The target is a DUF2019 domain-containing protein from Bacillota: MNKDMIELIEEFIENAIIHGKATYDGDYKRGNKAGDKLFEICQMMKENIGLAQNMLDILLCNDEPNVKIWACSIALDMGYKVIEVEKMLRKLSEMPEIGILGFDAKMILETMDKL

The starting binder is a nanobody, numbered sequentially along its chain: DVQLVESGGGLVQAGGSLRVSCAASGRTESLNAMGWFRQAPGKEREFVAAIIWSDGSTYYADSVKGRFTISRDSAKNTVYLQMNSLKPEDTAVYYCAALRTFRLGGFTILTPALYWGQGTQVTVSS

In silico complex, binder last:
């Protein structure tokens, strides 16, 4: 299954980068197409926990902010690597150069802090 | 394929009120929450308000608390943003967004917006 997993990881990364740039640019049509792909991949991950954890181990190490943010949200949803993911989100929320993506990280953290 | 269509933007004088609407259509099973963001010229897009479909919980940016109210009509898959006591600083393109959510420890966690609308212009004159 490495071939199918590698393709899913590549598609996730590509679409998360497109989605993040489209949010910046206001290009909602392009962003929403990428969102559809991300949603489909997220649903496949929810249906197969082993696949999801293997993918997340790779995706959480990606340097692109929107890839990390999406991967962090999925990991939190699954209860996977929660402490590590919280640290990543705090780092991202403190990076002014990523703009609105840093705000997405703050929104997740603010909701978590009420726990 | 989810589509979000904003309406109700326009020109209004400072101190006035305006209501914007966002209708969602298509595959809406991913609509756990909806919200509003805005972007002023030359500035970053910023969060305004969000509402959770299941329990009606609301979230507001500090800059709009007490002035703006988000509400929903679940039968129409529509959210509204009632904007009162408008200031020139509220001038922006207002974007509707569909957000993912999940439950942790009895709380609903908001995640990055999945889908965006085209935006509707709100202009507040002095």
């Amino acid at each position: 299954m490495n071939k199918d997993m590698i393709e899913l990881i590549e598609e996730f990364i590509e679409n998360a980068i497109i989605h993040g740039k489209a949010t910046y640019d206001g290009d909602y049509k392009r962003g929403n197409k990428a969102g559809d792909k991300l949603f489909e991949i997220c649903q496949m991950m929810k249906e197969n926990i082993g696949l999801a954890q293997n993918m997340l181990d790779i995706l959480l190490c990606n340097d692109e902010p929107n890839v990390k943010i999406w991967a962090c949200s999925i990991a939190l949803d699954m209860g996977y690597k929660v402490i590590e993911v919280e640290k990543m989100l705090r780092k991202l929320s403190e990076m002014p150069e990523i703009g609105i993506l840093g705000f997405d990280a703050k929104m997740i953290l603010e909701t978590m802090d009420k726990l | 394929d989810v589509q979000l269509v904003e309406s109700g933007g326009g020109l209004v004088q400072a101190g006035g009120s305006l209501r914007v609407s966002c209708a969602a259509s298509g595959r809406t099973e991913s609509l756990n929450a909806m919200g509003w963001f805005r972007q002023a010229p030359g500035k970053e897009r910023e969060f305004v308000a969000a509402i959770i479909w299941s329990d009606g919980s609301t979230y507001y940016a500090d800059s709009v608390k007490g002035r703006f109210t988000i509400s929903r009509d679940s039968a129409k898959n529509t959210v509204y943003l009632q904007m009162n006591s408008l200031k020139p600083e509220d001038t922006a393109v207002y974007y509707c967004a569909a957000l993912r959510t999940f439950r942790l420890g009895g709380f609903t966690i908001l995640t990055p917006a999945l889908y965006w609308g085209q935006g509707t212009q709100v202009t507040v004159s002095s």

The site is mostly helical. The binder's CDR3 covers a largely hydrophobic surface that includes the target's Trp70, Leu76, Ile108 and Met112, and reaches across to His19, Asn32 and Asp36. Framework residues add contacts with the target's Tyr28, Ile100 and Phe103. Nothing here was measured: all structures and binding effects are computational predictions.

## Step 1: I109T

The I109T variant is predicted to lose affinity. In CDR3, Ile109 packs against the target's Ile108, Thr111 and Met112, whereas the threonine variant has no reliable pose. Threonine keeps the branched shape but brings a hydroxyl, which probably suits this greasy patch poorly.

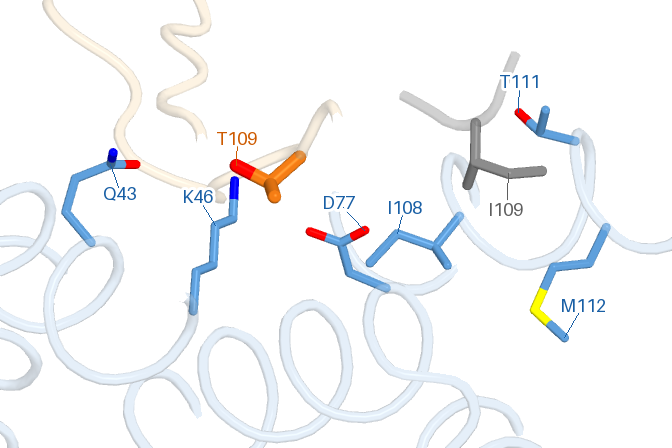
I109T overlaid on the earlier pose near target Ile108, Thr111 and Met112, with the old side chain gray, the new one orange and target residues blue. The close-ups each come from a single predicted structure, whose polar contacts are dashed; the description keeps to bonds found in a majority of the models.

## Step 2: L110H

Introduced into the starting binder, L110H impairs predicted binding. Leu110 rests on the target's Met107, and with histidine the complex cannot be placed confidently. A flat, polar ring may be a poor substitute for leucine against methionine.

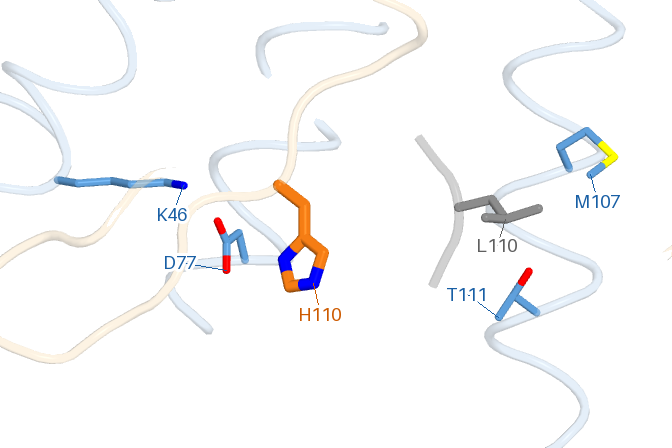
L110H overlaid on the earlier pose, near target Met107 and Thr111.

## Step 3: Y115N

Y115N gives a predicted loss of affinity. Tyr115, late in CDR3, lies against the target's Asn32 and Asp36 and hydrogen-bonds to the latter. No dependable pose emerges with asparagine, which presumably lacks the reach and surface to do both jobs.

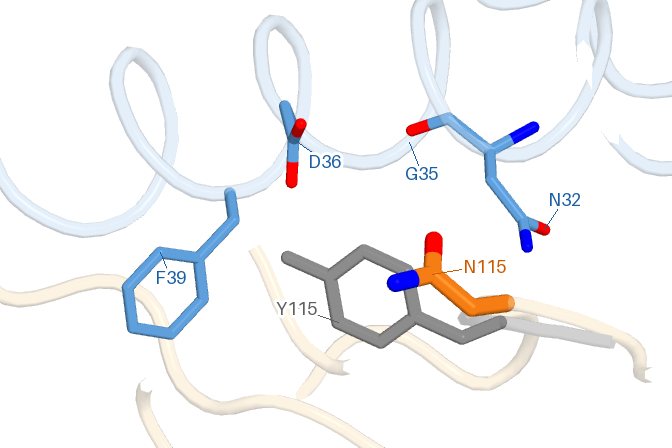
Y115N overlaid on the earlier pose, near target Asn32 and Asp36.

## Step 4: F107K

With F107K, the starting design is far outperformed in predicted binding, and the variant becomes the incumbent. Phe107 in CDR3 leaned on the target's terminal Lys114 and Leu115; the lysine instead hydrogen-bonds to the backbone of target Met112. An amine plausibly suits a helix end, where carbonyls are exposed and the acidic Asp113 is close. Elsewhere, binder Tyr115 picks up target Gly35, and binder Phe47 loses Met107.

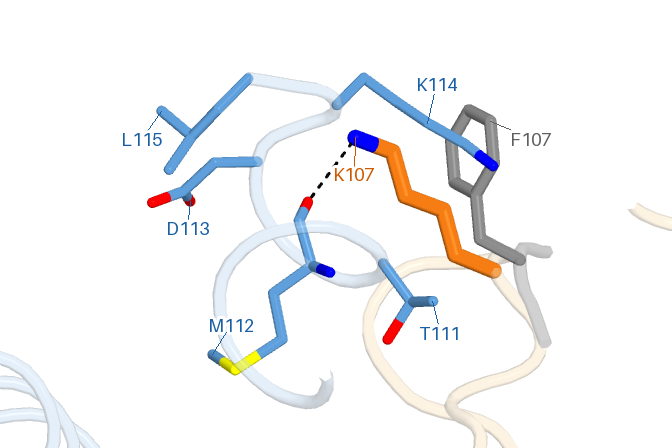
F107K beside the target stretch from Thr111 to Leu115.

## Step 5: L110Y

With L110Y, the binder is expected to bind far less avidly. In the incumbent, Leu110 sits against the target's Thr111, while tyrosine leaves the pose uncertain. As with histidine, a rigid ring with a polar group seems ill suited to replacing a compact aliphatic side chain.

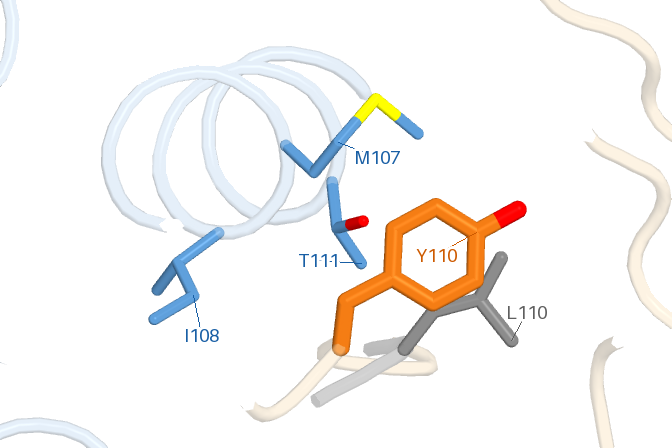
L110Y near target Met107, Ile108 and Thr111.

## Step 6: L114N

Modelled binding of the L114N variant is much weaker than the incumbent's. Leu114 in CDR3 nestles among the target's Gly35, Phe39 and Trp70, with its backbone hydrogen-bonded to His19. Asparagine only grazes His19 and Trp70, and binder residues 109, 112 and 115 each lose a contact, although Leu104 gains target Leu76. The leucine looks like a hydrophobic anchor that steadies the loop around it.

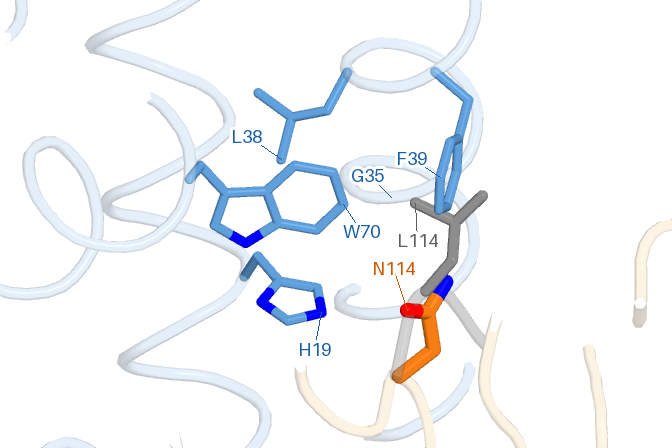
L114N among target His19, Gly35, Phe39 and Trp70.

## Step 7: F102Y

The F102Y variant is predicted to lose affinity. Both rings pack on the target's Leu76 and Asp77 from CDR3, while elsewhere binder Phe47 regains Met107 and binder Tyr115 loses Gly35. These contacts do not readily explain the loss; perhaps the hydroxyl gives up water without finding a partner.

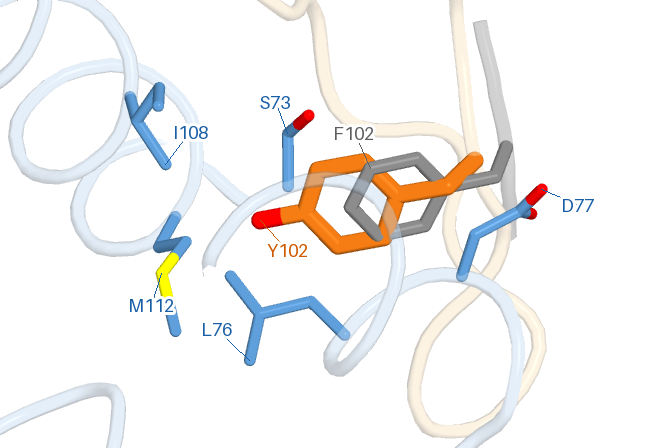
F102Y beside target Ser73, Leu76 and Asp77.

## Step 8: L110Q

L110Q severely impairs predicted binding. The contact of Leu110 with target Thr111 gives way to a complex with no trustworthy pose. Glutamine is flexible and has no ring, so the simplest reading of all three replacements is that this position prefers a nonpolar side chain.

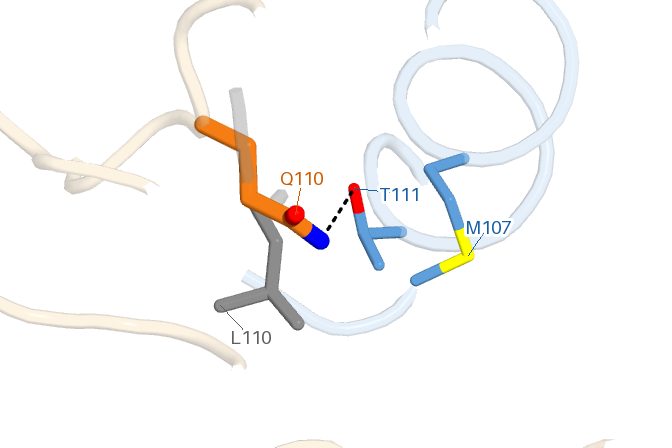
L110Q near target Met107 and Thr111.

## Step 9: F102N

For F102N, the prediction is a large loss of affinity. Asparagine hydrogen-bonds to the side chain and backbone of target Ser73 and still touches Asp77, but gives up the phenylalanine's contact with Leu76. Binder Arg100 also leaves Phe39, while Phe47 regains Met107. The new hydrogen bonds apparently cannot repay the lost hydrophobic packing.

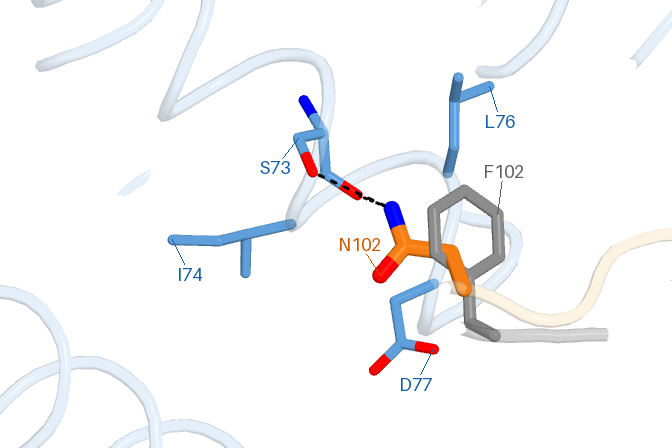
F102N beside target Ser73, Leu76 and Asp77.

## Step 10: I109V

I109V roughly matches the incumbent in predicted binding and is not carried forward. Valine keeps the isoleucine's contacts with target Thr111 and Met112 and also touches Ile108, amid scattered gains and losses elsewhere. Valine and threonine have nearly the same shape, so the earlier loss probably reflects polarity more than size, although the two were made on different backgrounds.

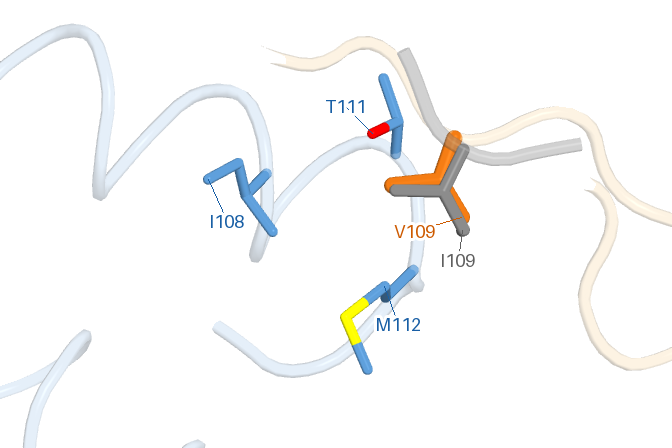
I109V against target Ile108, Thr111 and Met112.

## Step 11: S54D

With S54D, the binder is expected to bind more avidly, and this variant takes over as incumbent. Neither serine nor aspartate at this CDR2 position makes steady contact with the target. Elsewhere, binder Phe37 now meets target Ile100, and binder Tyr59 meets target Thr111. Both contacts also appeared with I109V without benefit, so the gain has no clear structural explanation.

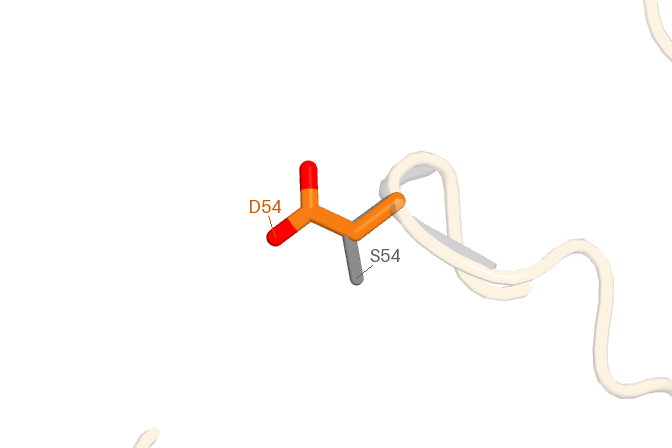
S54D with the old binder overlaid on the new pose, and no target residue close enough to draw.

## Step 12: F102H

Computed binding of the F102H variant is far weaker than the incumbent's. Phe102 here packs on target Ser73, Leu76 and Asp77. Histidine hydrogen-bonds to Ser73 and Asp77 but, like asparagine, lets go of Leu76, and new contacts from binder Leu104 and Pro112 do not compensate. Every more polar replacement here fares worse, and tyrosine, which keeps Leu76, suffers least. That suggests nonpolar packing matters more than hydrogen bonding.

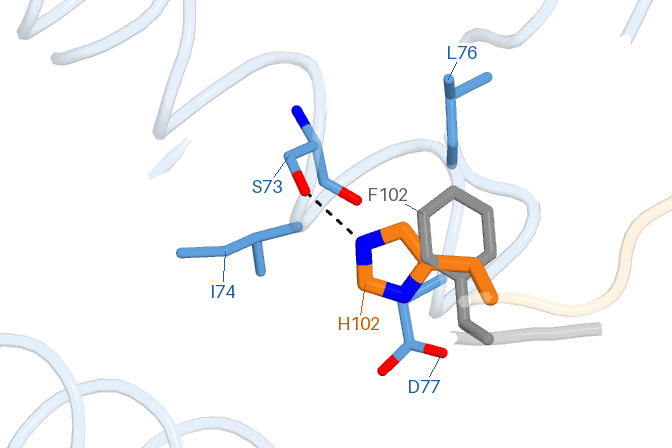
F102H beside target Ser73, Leu76 and Asp77.

## Step 13: A113Q

The A113Q variant is predicted to lose much of its affinity. Ala113 in CDR3 hydrogen-bonds through its backbone to target His19, and with glutamine there is no convincing pose. Glutamine has the same backbone, so its longer side chain may crowd a spot where the loop runs close to the target.

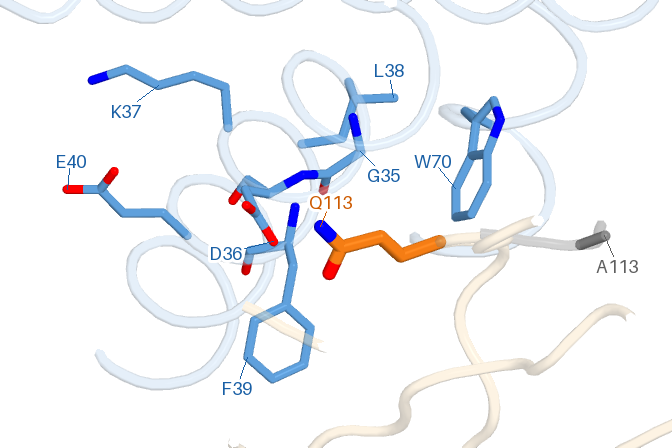
A113Q overlaid on the earlier pose, near target Gly35, Phe39 and Trp70.

## Step 14: Y115P

Y115P greatly impairs predicted binding, and the pose again becomes uncertain. Like asparagine, proline presumably cannot reproduce the tyrosine's packing on target Asn32 and Asp36 or its hydrogen bond to Asp36. It also constrains the backbone, which could disturb the neighbouring Leu114 anchor.

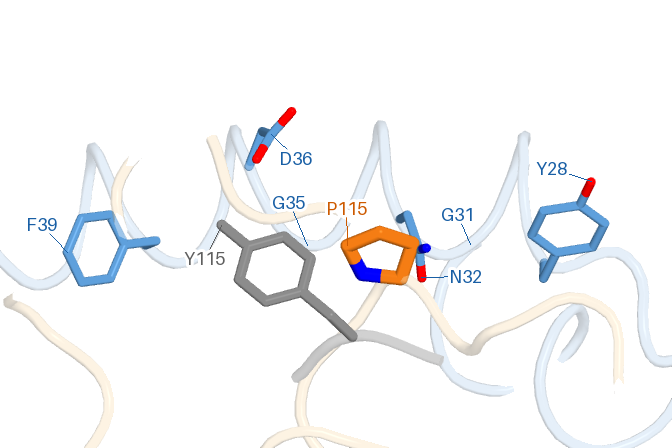
Y115P overlaid on the earlier pose, near target Asn32 and Asp36.

## Step 15: P112F

P112F brings a predicted gain in affinity and is kept. Pro112 in CDR3 touched the target's Trp70, Asp104 and Ile108. Phenylalanine retains the first two, gives up Ile108 and adds Ile69 and Ser73, probably filling this recess between helices more fully. Binder Arg100 shifts from Phe39 to pack on Trp70 and hydrogen-bond to Ser73, and binder Arg45 gains Thr23. In exchange, binder Phe37 loses Phe103 and Leu114 loses Phe39.

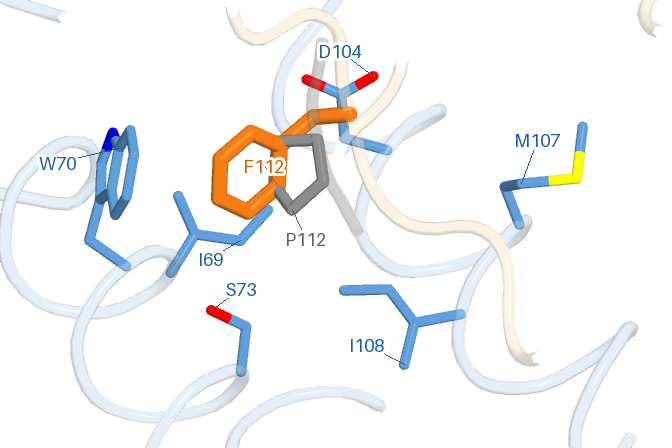
P112F among target Ile69, Trp70, Ser73, Asp104 and Ile108.

## The final design

The best design overall carries F107K, S54D and P112F: DVQLVESGGGLVQAGGSLRVSCAASGRTESLNAMGWFRQAPGKEREFVAAIIWDDGSTYYADSVKGRFTISRDSAKNTVYLQMNSLKPEDTAVYYCAALRTFRLGGKTILTFALYWGQGTQVTVSS

Its predicted binding is far better than that of the start, and its interface is modelled with confidence. In this complex, binder Lys107 hydrogen-bonds to the backbone of target Thr111 and forms a salt bridge with Asp113.

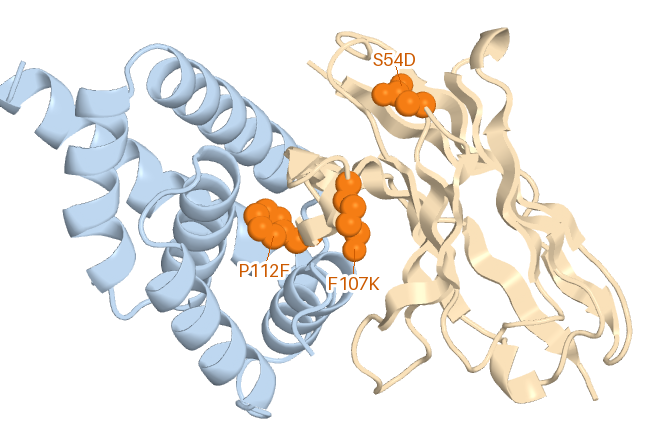
The final complex, with the target pale blue, the binder pale orange and the side chains that differ from the start as orange spheres.

## What this target wants

The predictions favor a CDR3 with a hydrophobic core. That means Phe102 against target Leu76, isoleucine or valine at 109 against Ile108 and Met112, Leu110 on Met107 and Thr111, and Phe112 and Leu114 on Trp70. At the margins, they favor Lys107 by the target's last helix end, a small Ala113 where the backbone meets His19, and Tyr115 reaching Asp36. Asp54 in CDR2 also helps, for reasons that remain unclear.

They disfavor polar replacements at binder positions 102, 109, 110 and 114, even those that add hydrogen bonds, as well as glutamine at 113 and asparagine or proline in place of Tyr115.